The target is a VRR-NUC domain-containing protein: MTTPEGQNTLFLKQACKKLGITAFKLGFEGTVGAPDWLLMRDGRHILIELKAKKGRLSPQQQRMIRTLEDEGAFEVFVCHDTDSIKTAICWGLFGGVNVTRDL

The starting binder is a nanobody: QVQLQESGGGLVQAGGSLRLSCTTSGRGSGRLHVSWFRQAPGEEREFVGAIFAVGGRTYYADSVKGRFTISRDNAKNTFYLQMNSLKTEDTAVYYCAAQQWIVNLKEPENMDYWGQGTQVTVSS

This is the structural model for those sequences.
Amino acid sequence: MTTPEGQNTLFLKQACKKLGITAFKLGFEGTVGAPDWLLMRDGRHILIELKAKKGRLSPQQQRMIRTLEDEGAFEVFVCHDTDSIKTAICWGLFGGVNVTRDL
Amino acid sequence: QVQLQESGGGLVQAGGSLRLSCTTSGRGSGRLHVSWFRQAPGEEREFVGAIFAVGGRTYYADSVKGRFTISRDNAKNTFYLQMNSLKTEDTAVYYCAAQQWIVNLKEPENMDYWGQGTQVTVSS
């Protein structure tokens, strides 16, 4: 199921609140292409780029994600819907355990 | 364009081990997030496990945890699936697949590139 980016943001925020995930909306001053969200829990962290169903990564976003991966070893998930957000949370923060069944 | 080629499949007795290889080549092949899938006859493709391009963190389906290990050798542009304690239900065609950007490691429709598959048969 595909939802508008705004609905994906709401789902992300509600899921983080329910699951005890610390979430910050990101922006890098003076630079474009930052991933949308930093999620953290129990010594783990991931970055989330939210896209609408047909949204594509811009060249600037691609370069930023590559930099974050190469220089910071960040895991950056590109999420188009609630299912991909659930996958990012489960794999990135919960070791693959499905904690999102009741969301 | 990125190309993936699996090798190492074959016939093995239950309880045995086998190592599959997935060799990558082409532009962009140095930064792939690789997943392994398998498909038994008459069944849908099933996620087996994945390795991220950076940091090398791995994930496994519950059915293979503790028995299968994914690793890579960057000098050889090769990803490995080490399969131990094999069971007859592990019999399938095994595929490596890759995506440039992590979308959903478990879903076949999110993969940008696919290998041709290699048969693994586990006899009792």
């Amino acid at each position: 199921m595909t939802t508008p980016e705004g609905q994906n943001t709401l789902f992300l925020k509600q899921a983080c609140k329910k699951l005890g995930i610390t979430a910050f909306k990101l922006g890098f001053e003076g630079t474009v292409g930052a991933p949308d969200w930093l999620l953290m829990r129990d010594g783990r962290h991931i970055l989330i780029e939210l896209k609408a169903k047909k949204g594509r990564l811009s060249p600037q976003q691609q370069r930023m994600i590559r930099t974050l991966e190469d220089e910071g070893a960040f895991e950056v998930f590109v999420c188009h819907d609630t299912d991909s957000i659930k996958t990012a949370i489960c794999w990135g923060l919960f070791g693959g355990v499905n904690v999102t069944r009741d969301l | 364009q990125v190309q993936l080629q699996e090798s190492g499949g074959g016939l093995v007795q239950a309880g045995g081990s086998l190592r599959l290889s997935c060799t990558t080549s082409g532009r962009g092949s140095g930064r792939l997030h690789v997943s392994w899938f398998r498909q038994a006859p008459g069944e849908e493709r099933e996620f087996v496990g994945a390795i991220f391009a950076v940091g090398g963190r791995t994930y496994y389906a519950d059915s293979v945890k503790g028995r299968f290990t994914i690793s890579r050798d960057n000098a050889k542009n090769t990803f490995y699936l080490q399969m131990n304690s094999l069971k007859t239900e592990d019999t399938a065609v095994y595929y490596c697949a890759a995506q440039q950007w992590i979308v959903n490691l478990k879903e076949p429709e999110n993969m940008d590139y696919w290998g041709q598959g290699t048969q693994v048969t586990v006899s009792s």

Numbering is sequential along each chain. The target site spans a helix carrying Ile65, Arg66, Glu69 and Asp70, a strand from Glu75 to Val78, and a helix carrying Thr87 and Trp91. All structures and outcomes here come from prediction rather than measurement. Each variant is built on the parent sequence, the best design so far.

## W101Q/V103Y

In CDR3, Trp101 rests against target Leu57, Gln62, Ile65 and Arg66, while Val103 grazes target Val78, His80 and Ser84. Would W101Q/V103Y be a stronger or weaker candidate for binding?

Weaker, by prediction. No reliable bound arrangement emerges, so contacts cannot explain the result, and neither substitution can be blamed alone.

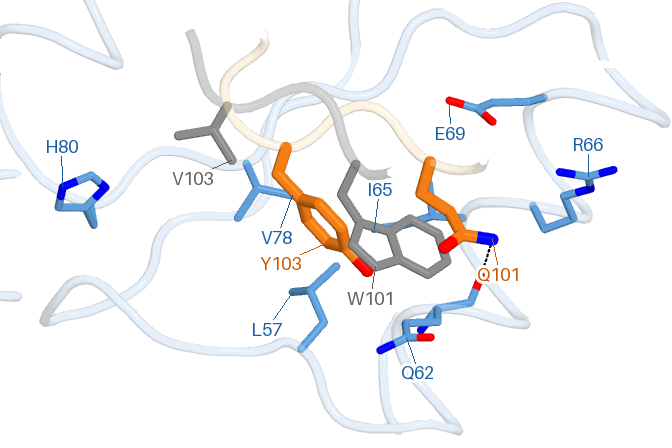
W101Q/V103Y, with old side chains gray, new ones orange, and target residues, including Ile65, Arg66 and Val78, blue. Throughout, dashed lines are the polar contacts of just the one model drawn; the text follows the consensus of the predictions, so the two can differ.

## Y59D/V103T

Tyr59 in CDR2 lies against target Trp91 and hydrogen-bonds to its backbone; binder Val103 makes only glancing contact. Would Y59D/V103T outcompete the parent sequence?

No, it is expected to lose. The binder cannot be placed with confidence, and the two effects cannot be separated.

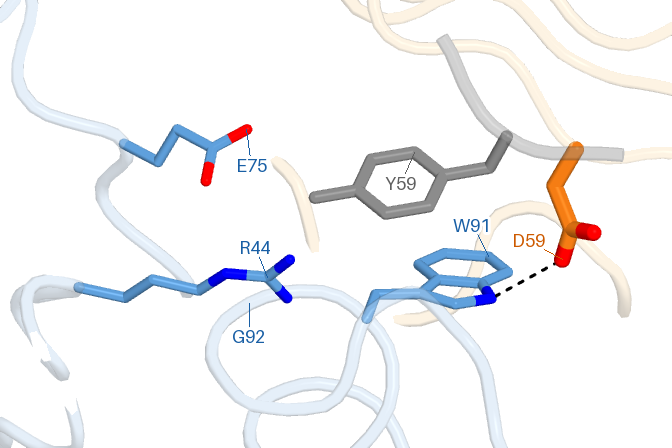
Y59D with target Arg44, Glu75, Trp91 and Gly92.

## N104L

Asn104 in CDR3 touches and hydrogen-bonds to target Thr87. Is N104L harmful or helpful to the complex?

Harmful, as modelled. No dependable structure results, but leucine cannot form that hydrogen bond, which may explain the loss.

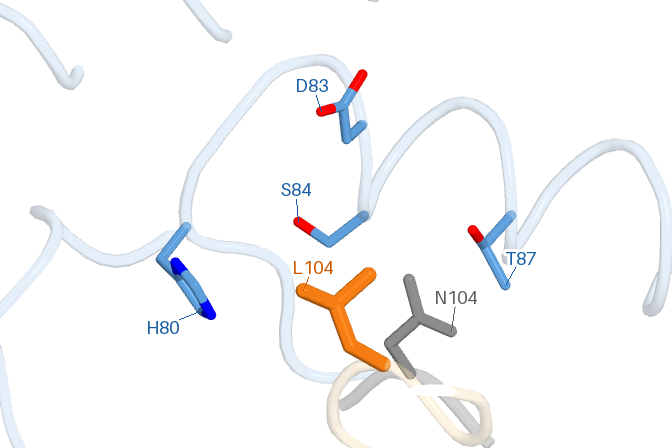
N104L with target Asp83, Ser84 and Thr87.

## W101F

Binder Trp101 covers target Leu57, Gln62, Ile65 and Arg66. What does W101F do to affinity?

It raises predicted affinity and enters the parent sequence. Phenylalanine meets the same residues, so its smaller ring perhaps fits their nonpolar surfaces more comfortably.

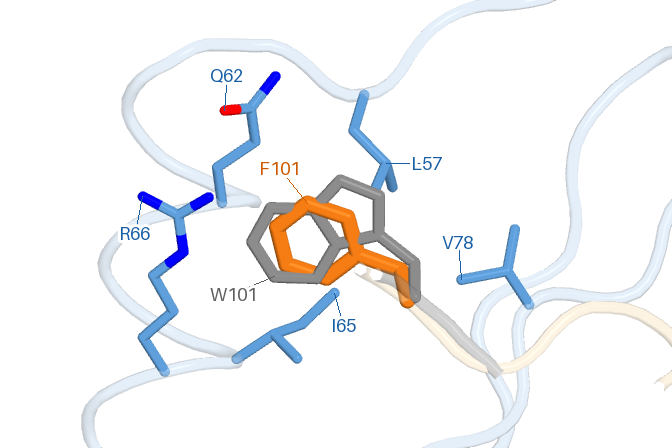
W101F with target Leu57, Gln62, Ile65 and Arg66.

## I102F/N110Q

In CDR3, Ile102 contacts target Phe77 and shares a backbone hydrogen bond with target Val78; Asn110 has no steady partner. Would I102F/N110Q help or hurt the interaction?

Hurt, the prediction says. Phe102 keeps those contacts and reaches target Trp91, while Gln110 brushes target His80. Binder Val103 gains packing, but Tyr59 and Asn104 lose some. The bulkier ring may shift the binder, though its effect is not isolated.

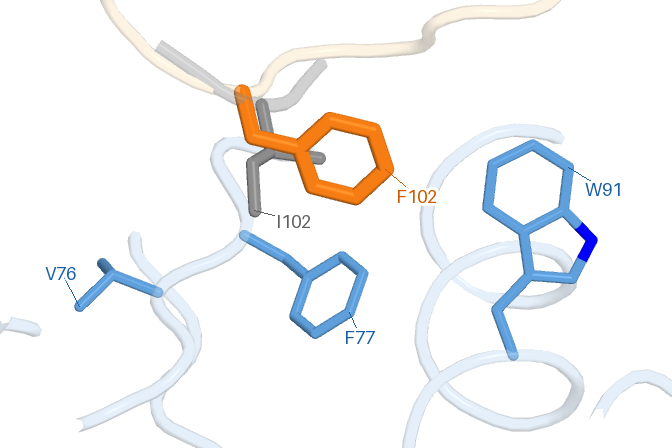
I102F with target Val76, Phe77 and Trp91.

## A53R/E107K

Neither Ala53 in CDR2 nor Glu107 in CDR3 consistently touches the target. Would A53R/E107K make a stronger or weaker candidate?

Stronger, as computed, and both substitutions carry forward. Arg53 forms salt bridges with target Glu69 and Asp70, and Lys107 just reaches target Asp83. Both bring positive charge toward acidic residues, a plausible benefit that cannot be assigned to either alone.

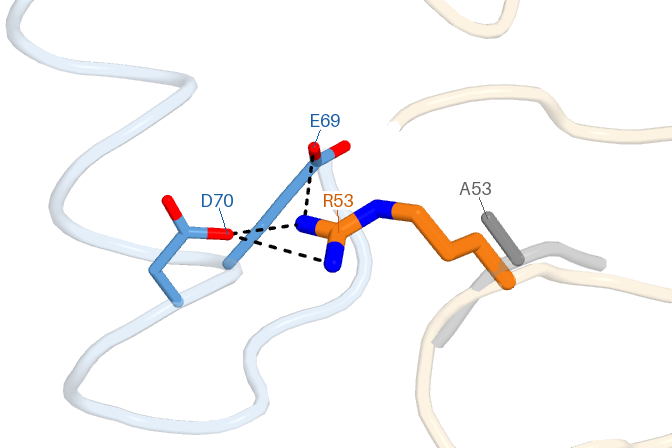
A53R with target Glu69 and Asp70.

## R31E

Arg31 in CDR1 forms a salt bridge with target Asp70 but lies against the target's similarly charged Arg66. Would R31E outcompete the parent sequence?

Plausibly not; they are predicted to be evenly matched, and Arg31 stays. Glu31 pairs with Arg66, while binder His33 loses its hydrogen bond to target Glu69. On this mixed-charge surface, one salt bridge apparently replaces another.

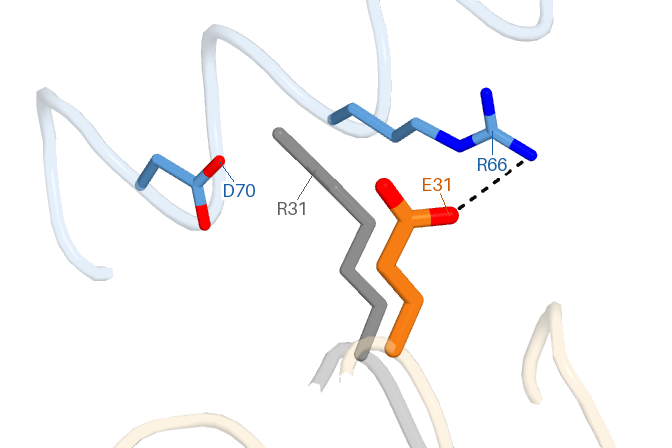
R31E with target Arg66 and Asp70.

## F101M

Binder Phe101 sits on target Leu57, Gln62, Ile65 and Arg66. Is F101M harmful or helpful to the complex?

Harmful, by prediction. Methionine keeps the same partners and nearby binder residues even gain contacts, so contacts do not explain the loss. A rigid ring may fill this patch better than a flexible chain.

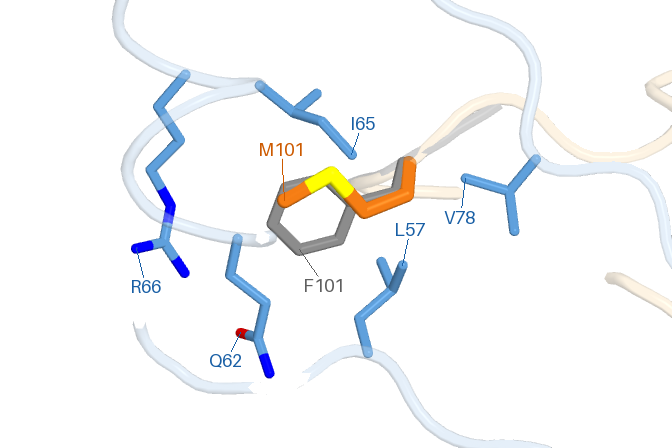
F101M with target Leu57, Gln62, Ile65 and Arg66.

## F52Y

Phe52 in CDR2 touches target Glu75, Phe77 and Trp91. What does F52Y do to affinity?

It lowers computed affinity. Tyrosine retains those neighbours, but binder Ala50, Tyr59 and Lys106 lose packing contacts. There may be too little room for the added hydroxyl.

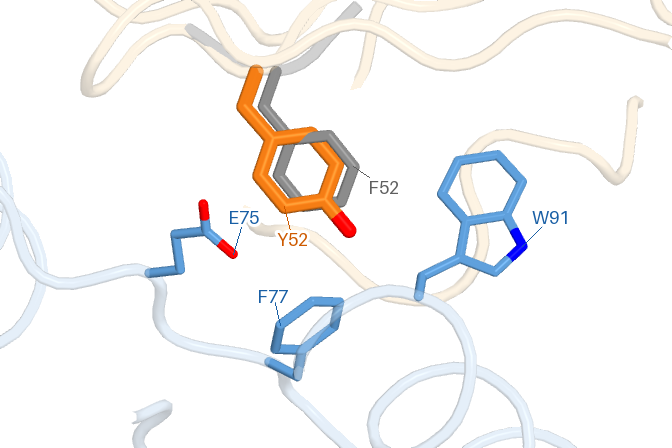
F52Y with target Glu75, Phe77 and Trp91.

## Y59R

Binder Tyr59 now contacts target Trp91, Gly95 and Gly96, and hydrogen-bonds to the Trp91 backbone. Would Y59R help or hurt?

Neither, really, in the model, so Tyr59 stays. Arginine preserves the hydrogen bond and the contacts with Trp91 and Gly95, suggesting that another long hydrogen-bond donor can serve here.

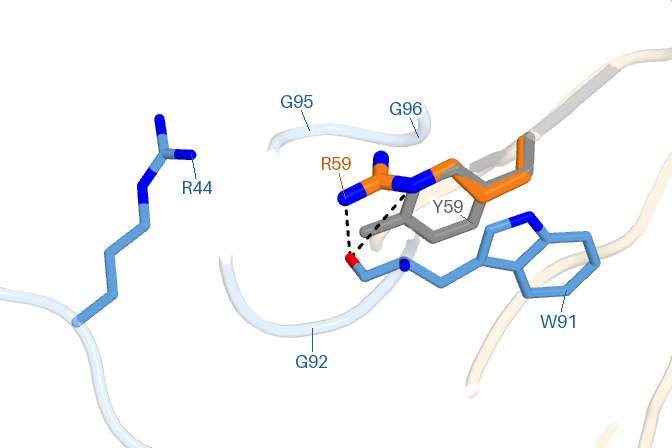
Y59R with target Trp91, Gly95 and Gly96.

## R57L/F101D

Arg57 in CDR2, although near target Arg44, forms a salt bridge with target Glu75 and a hydrogen bond to the target's Trp91 backbone. Binder Phe101 covers the patch around target Leu57 and Ile65. Would R57L/F101D be a stronger or weaker candidate?

Far weaker, by prediction, with no trustworthy complex. Removing a salt bridge and placing charge on a hydrophobic patch could both contribute.

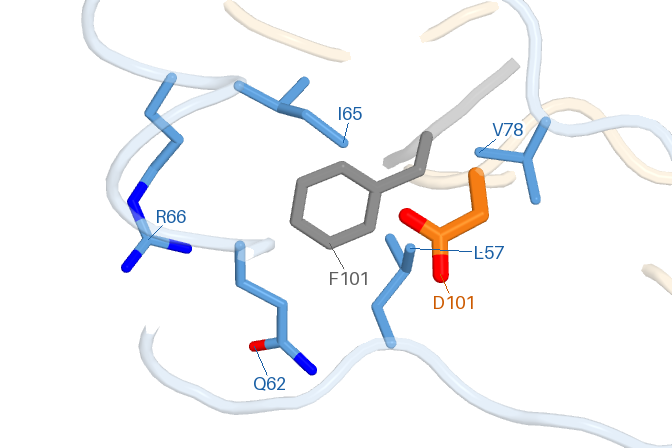
F101D with target Leu57, Gln62, Ile65 and Arg66.

## F52L

Binder Phe52 lies among target Glu75, Phe77 and Trp91. Would F52L outcompete the parent sequence?

Yes, it is expected to, and it becomes the parent sequence. Leucine itself retains only Glu75, but binder Ile102 and Val103 gain packing against target Val76 and Val78, and binder Arg57 bonds to the target's Gly92 backbone. Although some other contacts disappear, the smaller side chain may let CDR3 settle against the strand.

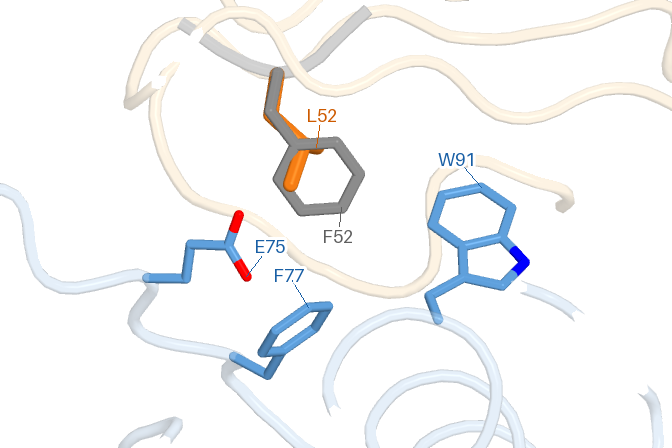
F52L with target Glu75, Phe77 and Trp91.

## I102E

Binder Ile102 rests on target Val76 and Phe77, with its backbone bonded to that of Val78. Is I102E harmful or helpful?

Very harmful, as modelled. The backbone bond and Phe77 contact survive, but Val76 packing goes, as do hydrogen bonds from binder His33 and Asn104. Shielding a carboxylate from water against nonpolar residues is probably costly.

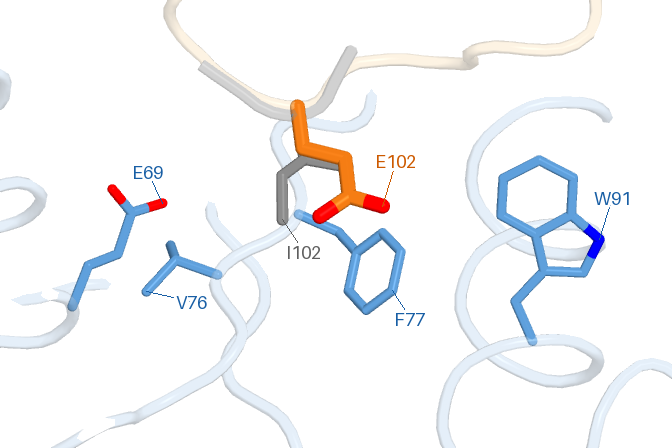
I102E with target Val76, Phe77 and Trp91.

## R53L/K106A

Binder Arg53 pairs with target Glu69 and Asp70. Lys106 in CDR3 lies along target Thr87 and Trp91, hydrogen-bonding to the former. What does R53L/K106A do to affinity?

It lowers predicted affinity. Leu53 only skims Glu69, Ala106 keeps only Trp91, and binder Asn104 and Lys107 lose their bonds to target Asp83. Lost polar interactions at either position could be responsible.

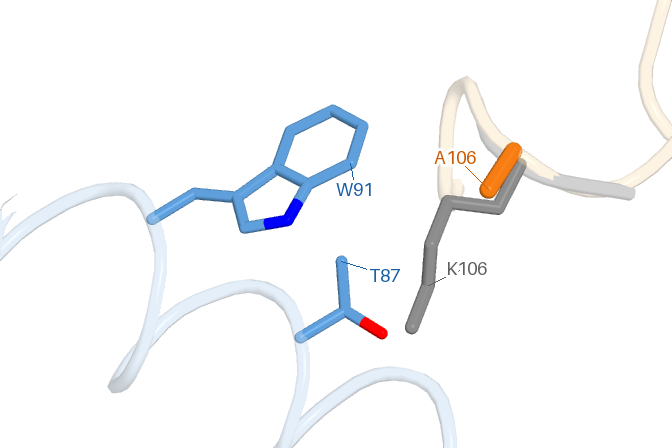
K106A with target Thr87 and Trp91.

## L52R

Binder Leu52 touches target Glu75. Would L52R help or hurt the interaction?

Hurt, the model suggests. Arginine gains a salt bridge with Glu75 and a hydrogen bond to the target's Trp91 backbone. However, binder Arg57 and Tyr59 lose bonds to the target backbone, and Ile102 leaves target Val76. As with tyrosine, a larger residue here seems to unsettle its neighbours.

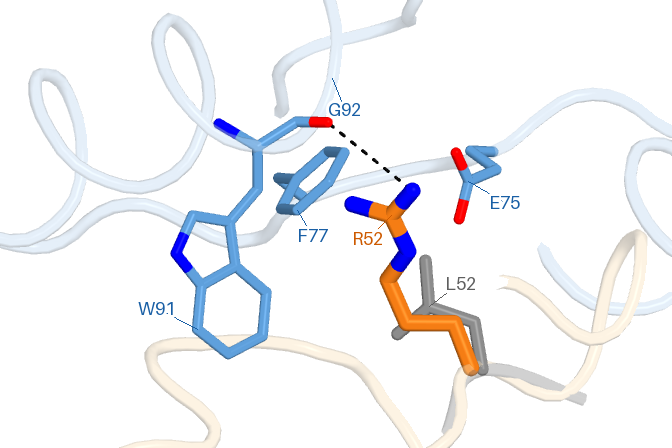
L52R with target Glu75, Phe77, Trp91 and Gly92.

## F101R

Binder Phe101 still contacts target Leu57, Gln62, Ile65 and Arg66. Would F101R be a stronger or weaker candidate?

Much weaker, as computed. Arginine touches Leu57 and Ile65 and bonds to the Gln62 backbone, but brings positive charge beside Arg66. Repulsion and the missing aromatic ring likely outweigh the new bond.

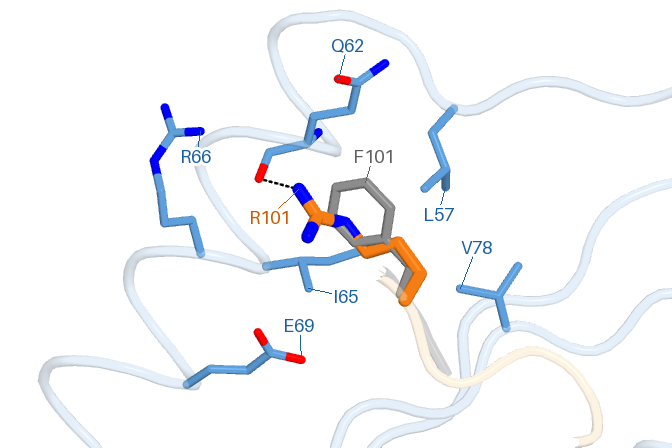
F101R with target Leu57, Gln62, Ile65 and Arg66.

## G55Y

Gly55 in CDR2 makes no lasting contact with the target. Would G55Y outcompete the parent sequence?

Yes, by prediction, and it is kept. Tyrosine lies against target Ala73 and Glu75 and hydrogen-bonds to the Ala73 backbone, while binder Leu52 shifts from Glu75 to target Phe77 and Trp91. These gains apparently outweigh binder Arg57's lost bonds to the target backbone.

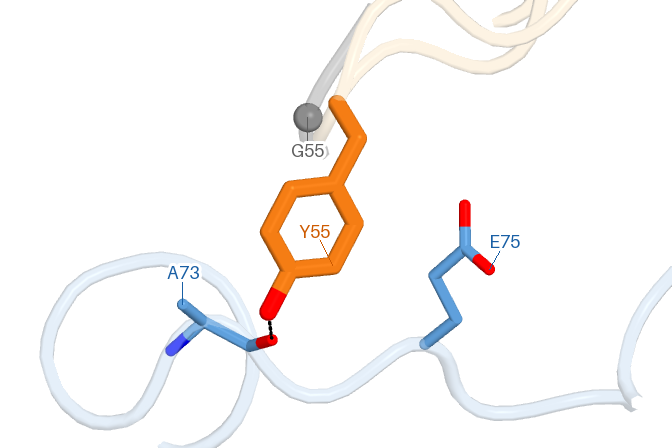
G55Y with target Ala73 and Glu75.

## What the target wants

The best design, F52L/A53R/G55Y/W101F/E107K, is predicted to be far better than the start: QVQLQESGGGLVQAGGSLRLSCTTSGRGSGRLHVSWFRQAPGEEREFVGAILRVYGRTYYADSVKGRFTISRDNAKNTFYLQMNSLKTEDTAVYYCAAQQFIVNLKKPENMDYWGQGTQVTVSS

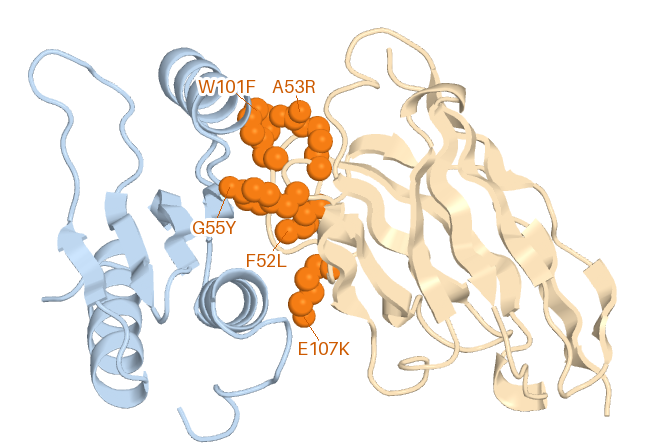
The final complex, with the target pale blue, the binder pale orange and side chains changed from the start as orange spheres.

In CDR3, the predictions favor phenylalanine at 101 against target Leu57 and Ile65, isoleucine at 102 along the target strand, and a hydrogen-bonding asparagine at 104. In CDR2, they favor a compact leucine at 52, tyrosine at 55, and a long donor, tyrosine or arginine, at 59 beside target Trp91.

Around this core, the favored design places Arg53, Arg57 and Lys107 opposite target acids, and Lys106 against target Thr87, although these positions are tested only in double substitutions. Binder position 31 tolerates either charge.

The predictions argue most strongly against arginine at 101 and glutamate at 102, both charges on largely nonpolar surfaces. They also disfavor bulk at 52, where even a new salt bridge does not make up for a larger side chain.